The starting design is an 84-residue minibinder that lays a small sheet and a long helix against its target, an HTH cro/C1-type domain-containing protein.

Target sequence: MAIKTERWDAAEFLNDEEDIRLYLEAAFEDGEPAIIRAALNDVARARGMTALAKETGLSREALYKALGENGNPTLDTLVKLTRALGVRLSIAA

Starting design: NSSPYKILGIFTDKKGEKILVLVDKEGNELMITYDPNDPEEKKEVEKIIEEIEKEANEEFSEEAIKKFKAFMKFQKKRKKAKQQ

The predicted pose of the binder on its target:
Amino acid sequence: MAIKTERWDAAEFLNDEEDIRLYLEAAFEDGEPAIIRAALNDVARARGMTALAKETGLSREALYKALGENGNPTLDTLVKLTRALGVRLSIAA
Amino acid sequence: NSSPYKILGIFTDKKGEKILVLVDKEGNELMITYDPNDPEEKKEVEKIIEEIEKEANEEFSEEAIKKFKAFMKFQKKRKKAKQQ
């Protein structure tokens, strides 16, 4: 069998809700906004943008803009998004 | 002499295949999937890795490097969770 070369997409490797939670945890531990936004983008695409838009009450266009290149999601968007993804933001020491 | 790619890392997926993740000089992120038990595929990928590792990597996207580092931290967390 020949090796297969494809575009790398982390979203393809998030298989269930636990993977999503652990991936977001790892990204938030890094703390850089660009990395956090990129991880949220990956998770949103893994869950499905259309389904997530419905769950958050945001348009698909608003999600793509907030989580895309140079996006800066509002706190309200972040809270709605994390709740829809089944996770809760908390502060660790 | 300059490699067109930087290796970001390698991991094993749930099917047992190896995923080699790379970034090119334009920032495009790529993956090579191979069967580690197929000697022809393993040899081909090892040759690719050897060719890439000859070169300096200071010209590659820092965002891609940092993002993949977070992905590998997730992989470590997942491995720990599965052991429980």

The binder's third strand pairs with the target's extended N-terminal segment through backbone hydrogen bonds, while its first helix rests on target I3. The sheet and the second helix surround target W8 and F13. That helix also presses aromatic rings against target L14, L22 and Y23, and reaches nearby acidic residues with lysines and an arginine.

All structures and outcomes here are unverified predictions, computed rather than measured. Each mutant is built on and compared with the parent sequence, meaning the best design so far.

The first mutant carries M31->L and K73->R. Binder M31, on the third strand, lies against target E6, W8 and F13, while K73, on the second helix, forms a salt bridge with target E29. The predicted effect is unfavorable for binding. The model cannot place this mutant reliably, so no contacts explain why.

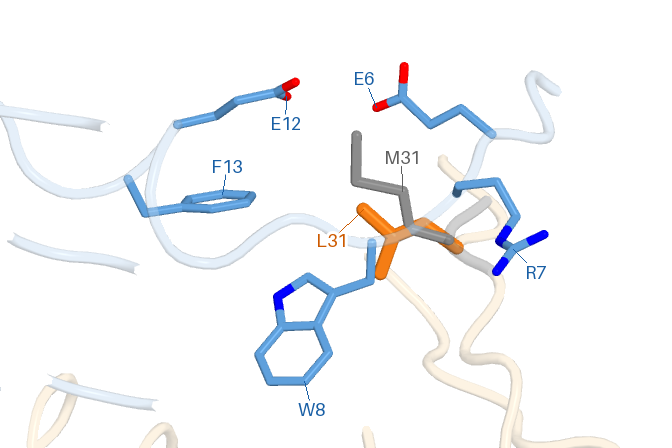
M31->L beside target E6, W8 and F13, with the old side chain in gray, the new one in orange and target residues in blue. Here and below, any dashes link polar atoms that lie close in one sampled model; some don't hold up in repeat predictions, and the text doesn't count them.

M31->K changes the same methionine, together with R-for-K substitution K66->R on the second helix, where the lysine meets target E32 and I35. The mutant shows a predicted affinity gain and becomes the parent sequence. K31 keeps the backbone bond to target E6 and adds a salt bridge to target E12, while R66 pairs with both target D30 and E32. Better charge matching is the likely reason, though either mutation could be responsible.

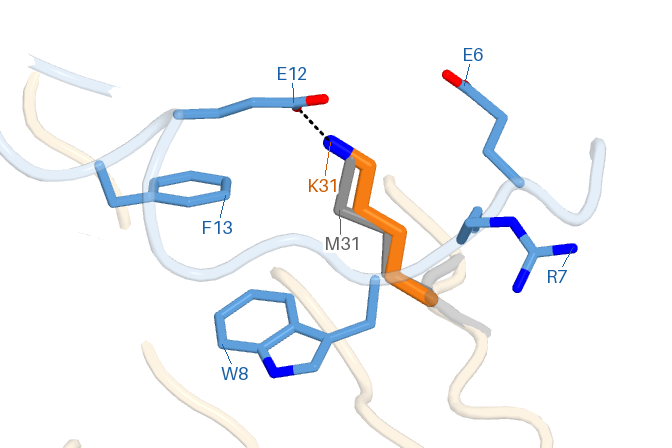
M31->K with target E6, W8, E12 and F13.

K31->W replaces the partner of target E12, and I32->T replaces a residue touching target T5. Per the model, the pair probably impairs recognition of the target. W31 and T32 hydrogen-bond to the target backbone at R7 and K4, respectively, which apparently does not make up for a lost charge and a less hydrophobic strand.

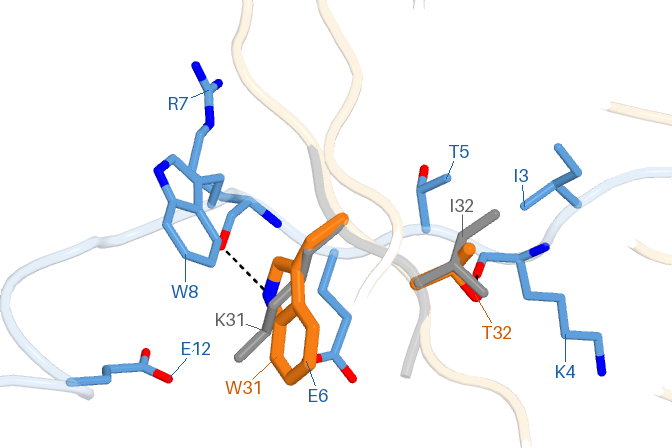
K31->W and I32->T with target I3 through W8 and E12.

K31->V, D38->T and R66->A remove the partners of target E12, D30 and E32, plus a loop aspartate with no lasting contact. With these mutations, affinity is expected to fall sharply. V31 still touches target E6 and W8, and A66 target I35, but neither can form a salt bridge, which plausibly explains the drop.

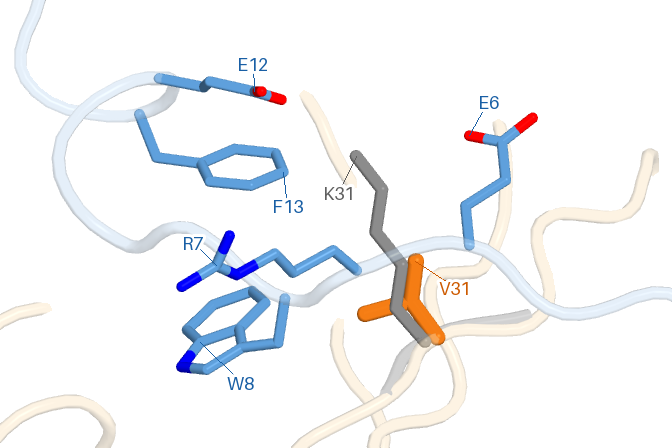
K31->V with target E6, W8 and E12.

F11->S and V21->I alter the face of the sheet, where both old residues touch target W8 and F11 also meets target F13. The computed effect on binding is unfavorable. I21 still reaches target W8, but S11 has no stable contact, probably leaving the target's rings less well covered.

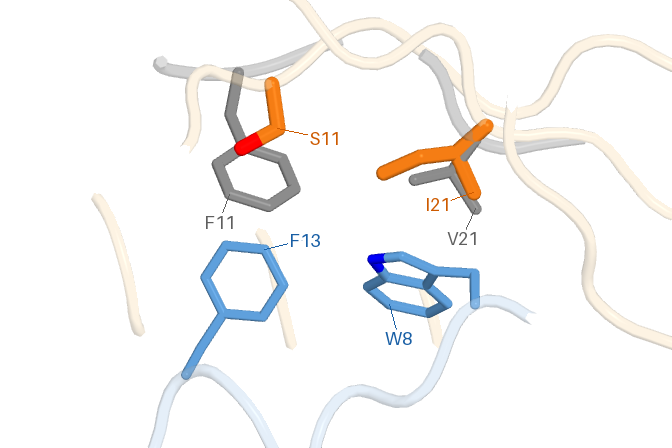
F11->S and V21->I with target W8 and F13.

Next come L22->F and F71->W. Binder L22, on the second strand, has no regular partner, while F71, on the second helix, sits among target W8, A10, F13 and Y23. The result is a predicted gain in affinity, and both mutations join the parent sequence. F22 reaches target T5, and W71 adds target L14 to the old contacts. The larger side chains likely fill the interface better, though their contributions cannot be separated.

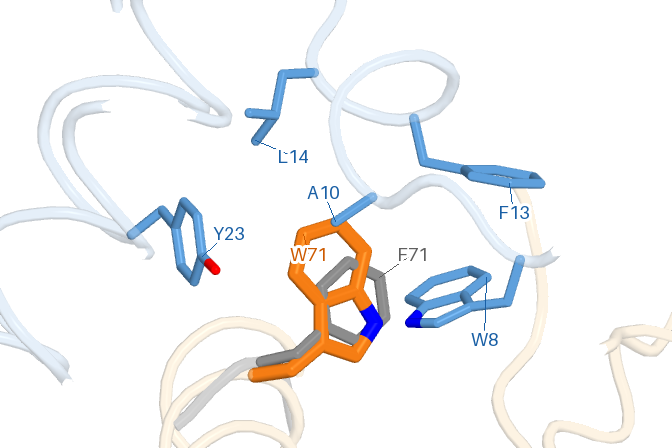
F71->W with target W8, A10, F13, L14 and Y23.

F11->L and F74->K replace two rings, the first against target W8 and F13, the second against target L14, D19, L22 and Y23. The model suggests severely impaired recognition. L11 loses target F13, while K74 keeps its neighbors and gains a salt bridge to target D19. A new charge pair seems a poor exchange for aromatic packing in such hydrophobic surroundings.

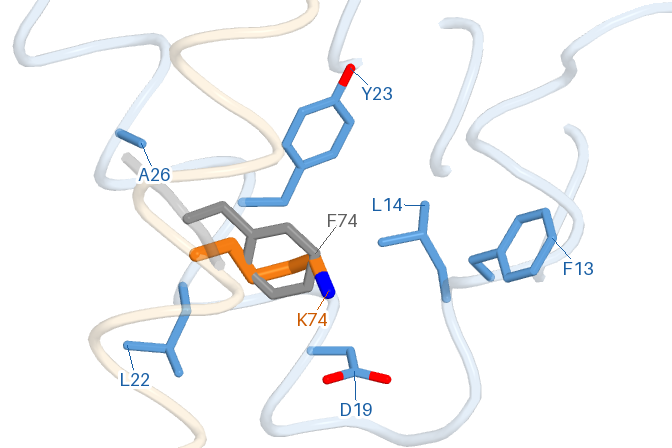
F74->K with target L14, D19, L22 and Y23.

F11->L returns alongside E29->H and R78->H. Binder E29 pairs through its backbone with target W8, and R78 forms a salt bridge with target D19. With all three changed, predicted affinity decreases greatly. No dependable bound structure emerges, so the cause stays unclear.

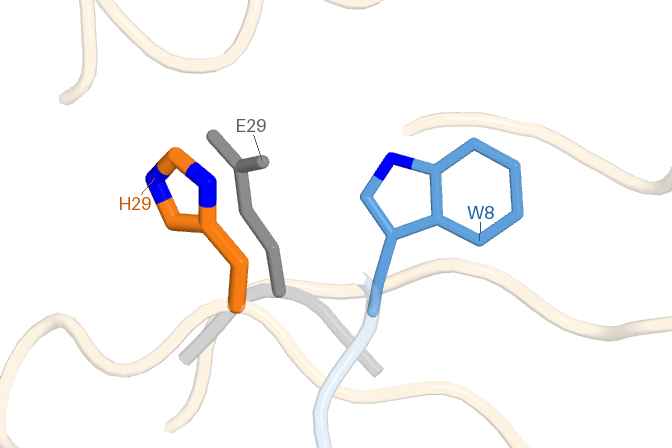
E29->H with target W8.

V21->A trims a sheet residue touching target W8, and E63->Q neutralizes a second-helix residue that grazes target A34 and I35. The modelled effect is strongly unfavorable for binding. Both new residues keep the same neighbors, so the contacts do not explain it, although alanine may pack more loosely.

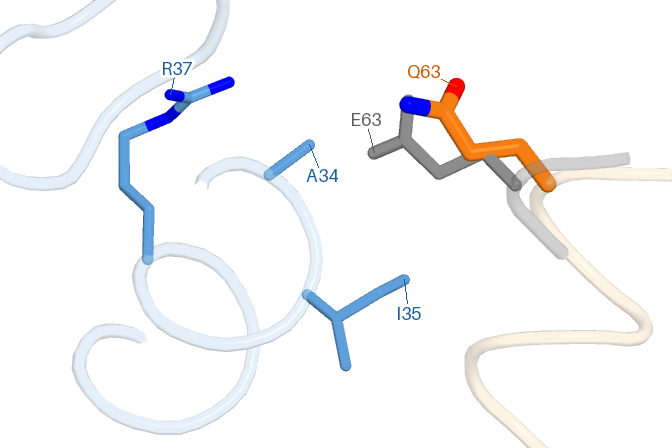
E63->Q with target A34, I35 and R37.

Another mutant combines K31->S, V45->K and W71->D. Binder K31 pairs with target E6 and E12, V45 brushes target I3, and W71 fills the patch around target W8 and Y23. The predicted affinity loss is large, and the mutant finds no convincing placement. Putting a carboxylate among hydrophobic groups is one plausible cause.

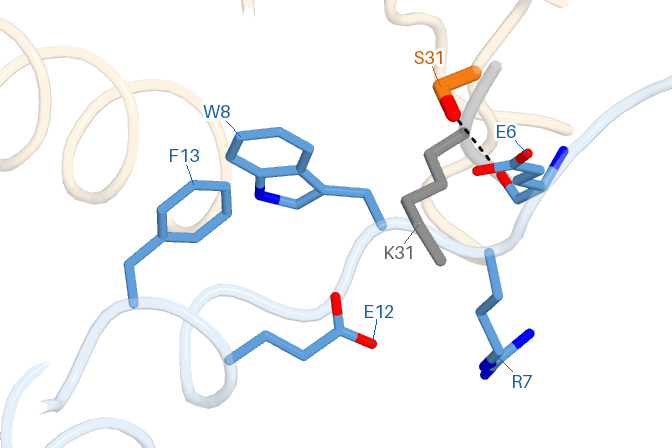
K31->S with target E6, W8 and E12.

L30->H changes a third-strand residue lying along target T5, E6 and R7, and F74->I changes the ring beside target L14 and Y23. According to the model, recognition probably suffers badly. H30 retains only target T5, and I74 no longer reaches target L14, suggesting thinner packing at both sites.

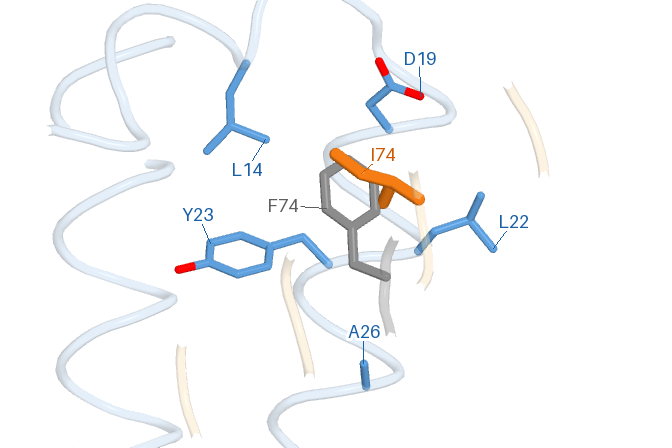
F74->I with target L14, D19, L22 and Y23.

K14->Q alters a loop residue touching target N15, and E29->F alters the strand partner of target W8. With these changes, affinity is predicted to stay about level, and the parent sequence is kept. Q14 hydrogen-bonds to target N15, and F29 preserves the backbone bond, which needs no particular side chain. Binder K31 loses its bridge to target E12, so that bridge may be dispensable or compensated here.

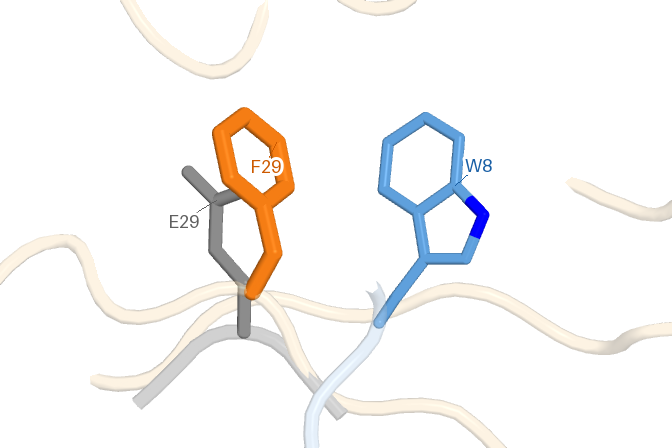
E29->F with target W8.

L30->I and R66->A revisit the leucine along target T5 to R7 and the arginine paired with target D30 and E32. The effect is predicted to be unfavorable for binding. I30 touches only target T5, and A66 only target I35. Both mutants containing A66 fare worse, hinting that the arginine matters, though neither isolates it.

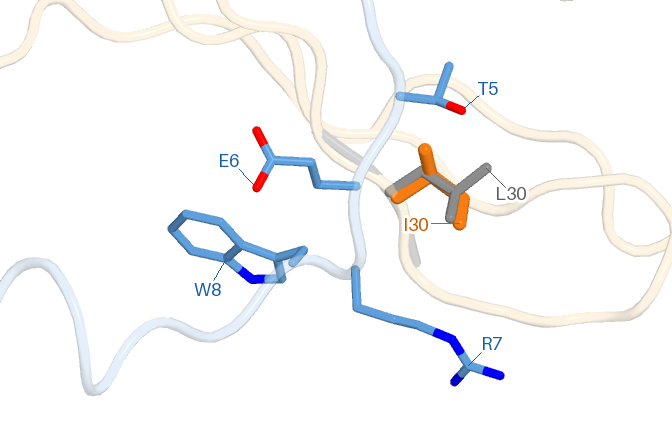
L30->I with target T5, E6 and R7.

I32->W enlarges a residue against target I3 and T5, while W71->K replaces the ring among target W8, F13 and Y23. This gives a large computed loss of affinity and no trustworthy complex. Crowding on the strand or a charge in the hydrophobic patch could be to blame.

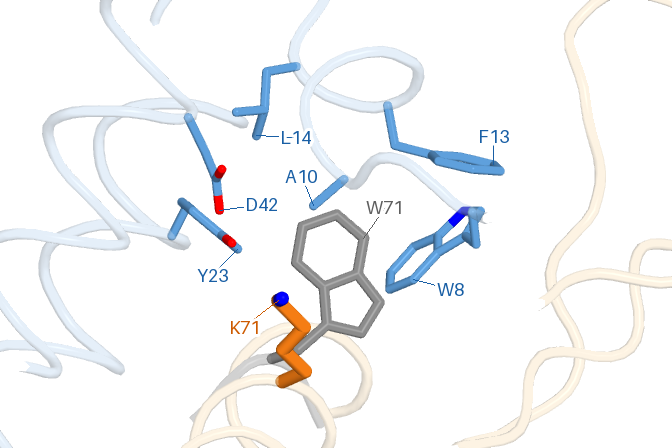
W71->K with target W8, F13, L14 and Y23.

F22->L restores leucine at the contact with target T5, and K31->G removes the side chain spanning target E6, W8, E12 and F13. Per the model, recognition is probably much weaker, and the bound arrangement is uncertain. Since earlier parents tolerate leucine at position 22, suspicion falls on glycine, which may also loosen the strand.

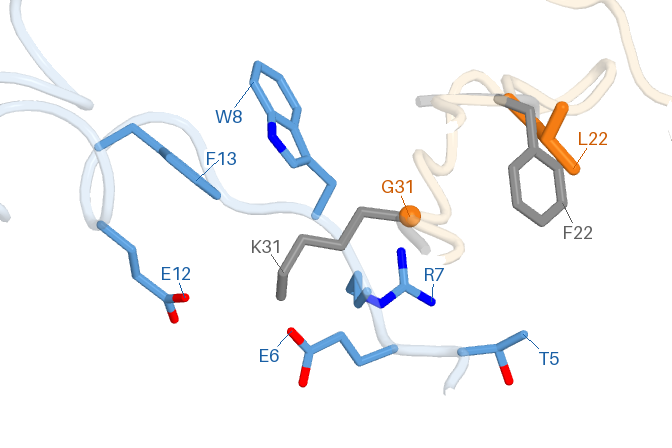
K31->G and F22->L with target T5, E6, W8, E12 and F13.

N37->E and S61->D fall in binder loops and I65->V in the second helix, none at a residue in steady contact with the target. With these mutations, predicted affinity increases, and all three enter the parent sequence. The new residues make no lasting contact either, so the interface offers no explanation. An indirect effect on the binder's fold is possible.

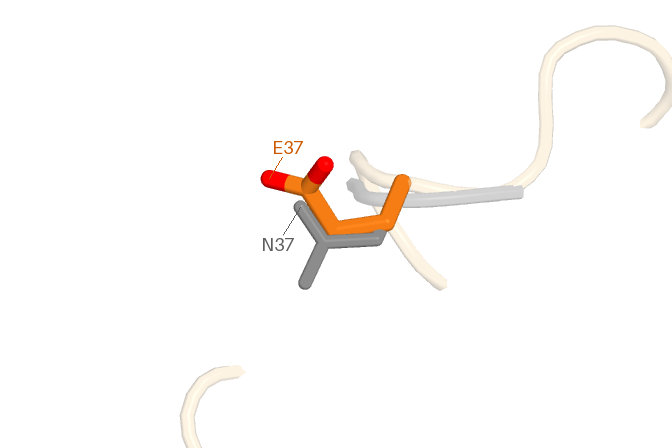
N37->E, with no target residue near enough to show.

F22->Y and F68->Y add hydroxyls to rings touching target T5 and W8, respectively, while K77->L replaces a lysine paired with target E25 and E29. The predicted effect is highly unfavorable for binding. Y22 only skims target T5, Y68 loses its contact, and L77 keeps just target L22. Disturbed packing and missing salt bridges may both contribute.

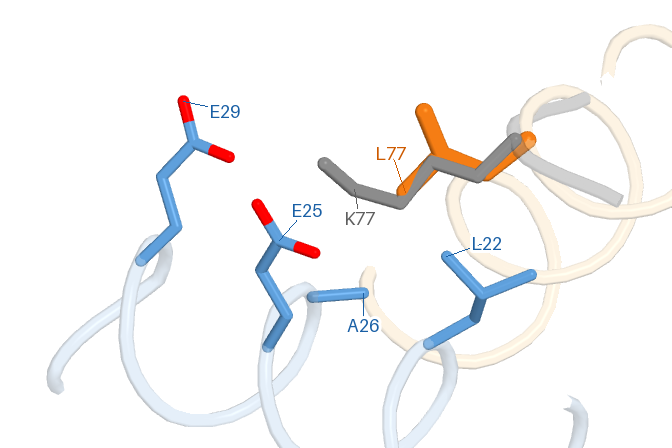
K77->L with target L22, E25, A26 and E29.

K67->M changes the salt-bridge partner of target D42, and F74->R changes the ring against target L14, L22 and Y23. A steep affinity loss is predicted, with no reliable placement of the binder. As with lysine and isoleucine at position 74, losing the ring is a likely contributor.

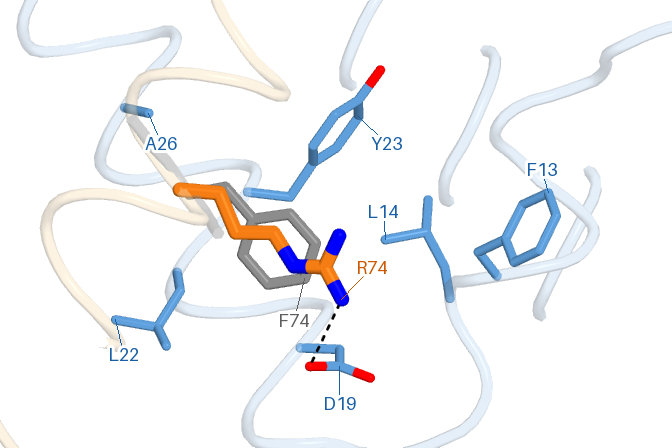
F74->R with target L14, D19, L22 and Y23.

E44->I, A70->Y and K77->Q span both helices. Binder E44 touches target I3, A70 lightly meets target A26, A27 and I35, and K77 pairs with target E25 and E29. The model indicates that recognition is probably impaired. I44 keeps its contact, and Y70 packs widely and hydrogen-bonds to target Y23 and A39. However, Q77 forms no salt bridges and binder K67 loses target D42, which may outweigh those additions.

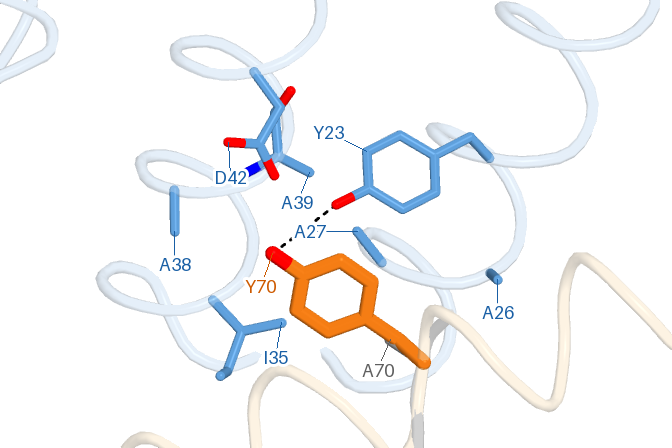
A70->Y with target Y23, A26, A27, I35 and A39.

The best design overall carries L22->F, M31->K, N37->E, S61->D, I65->V, K66->R and F71->W. It is predicted to bind far better than the starting design, and the model is confident in its interface.

Final design: NSSPYKILGIFTDKKGEKILVFVDKEGNELKITYDPEDPEEKKEVEKIIEEIEKEANEEFDEEAVRKFKAWMKFQKKRKKAKQQ

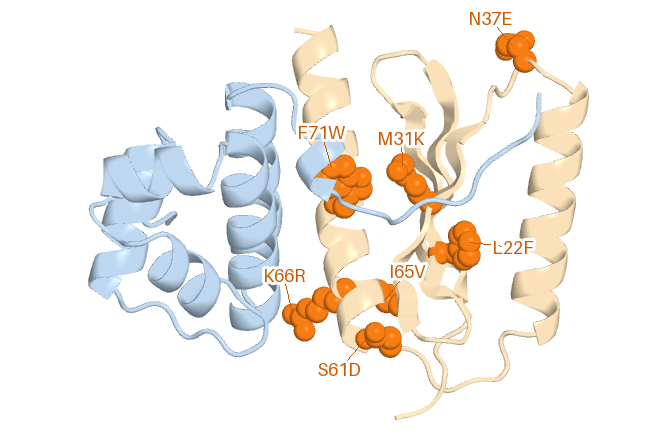
The whole final complex, with the target in pale blue, the binder in pale orange and side chains that differ from the start as orange spheres.

Against this target, the predictions favor a paired strand and an aromatic center bordered by positive charge, although every preference is inferred from combined mutations. Binder positions 29 and 31 supply backbone bonds to target W8 and E6. Position 29 accepts glutamate or phenylalanine, while 31 does best with lysine, which can both pack and reach acidic neighbors. Binder F22, L30 and I32 provide hydrophobic cover around target T5.

At the center, the model prefers binder F11, V21, F68, W71 and F74 against the surface formed by target W8, F13, L14 and Y23. Around it, long basic side chains at binder positions 66, 67, 73, 77 and 78 meet the target's aspartates and glutamates. The predictions argue against shrinking or charging the central residues and against neutralizing the basic border, even when the mutant gains hydrogen bonds or packing elsewhere.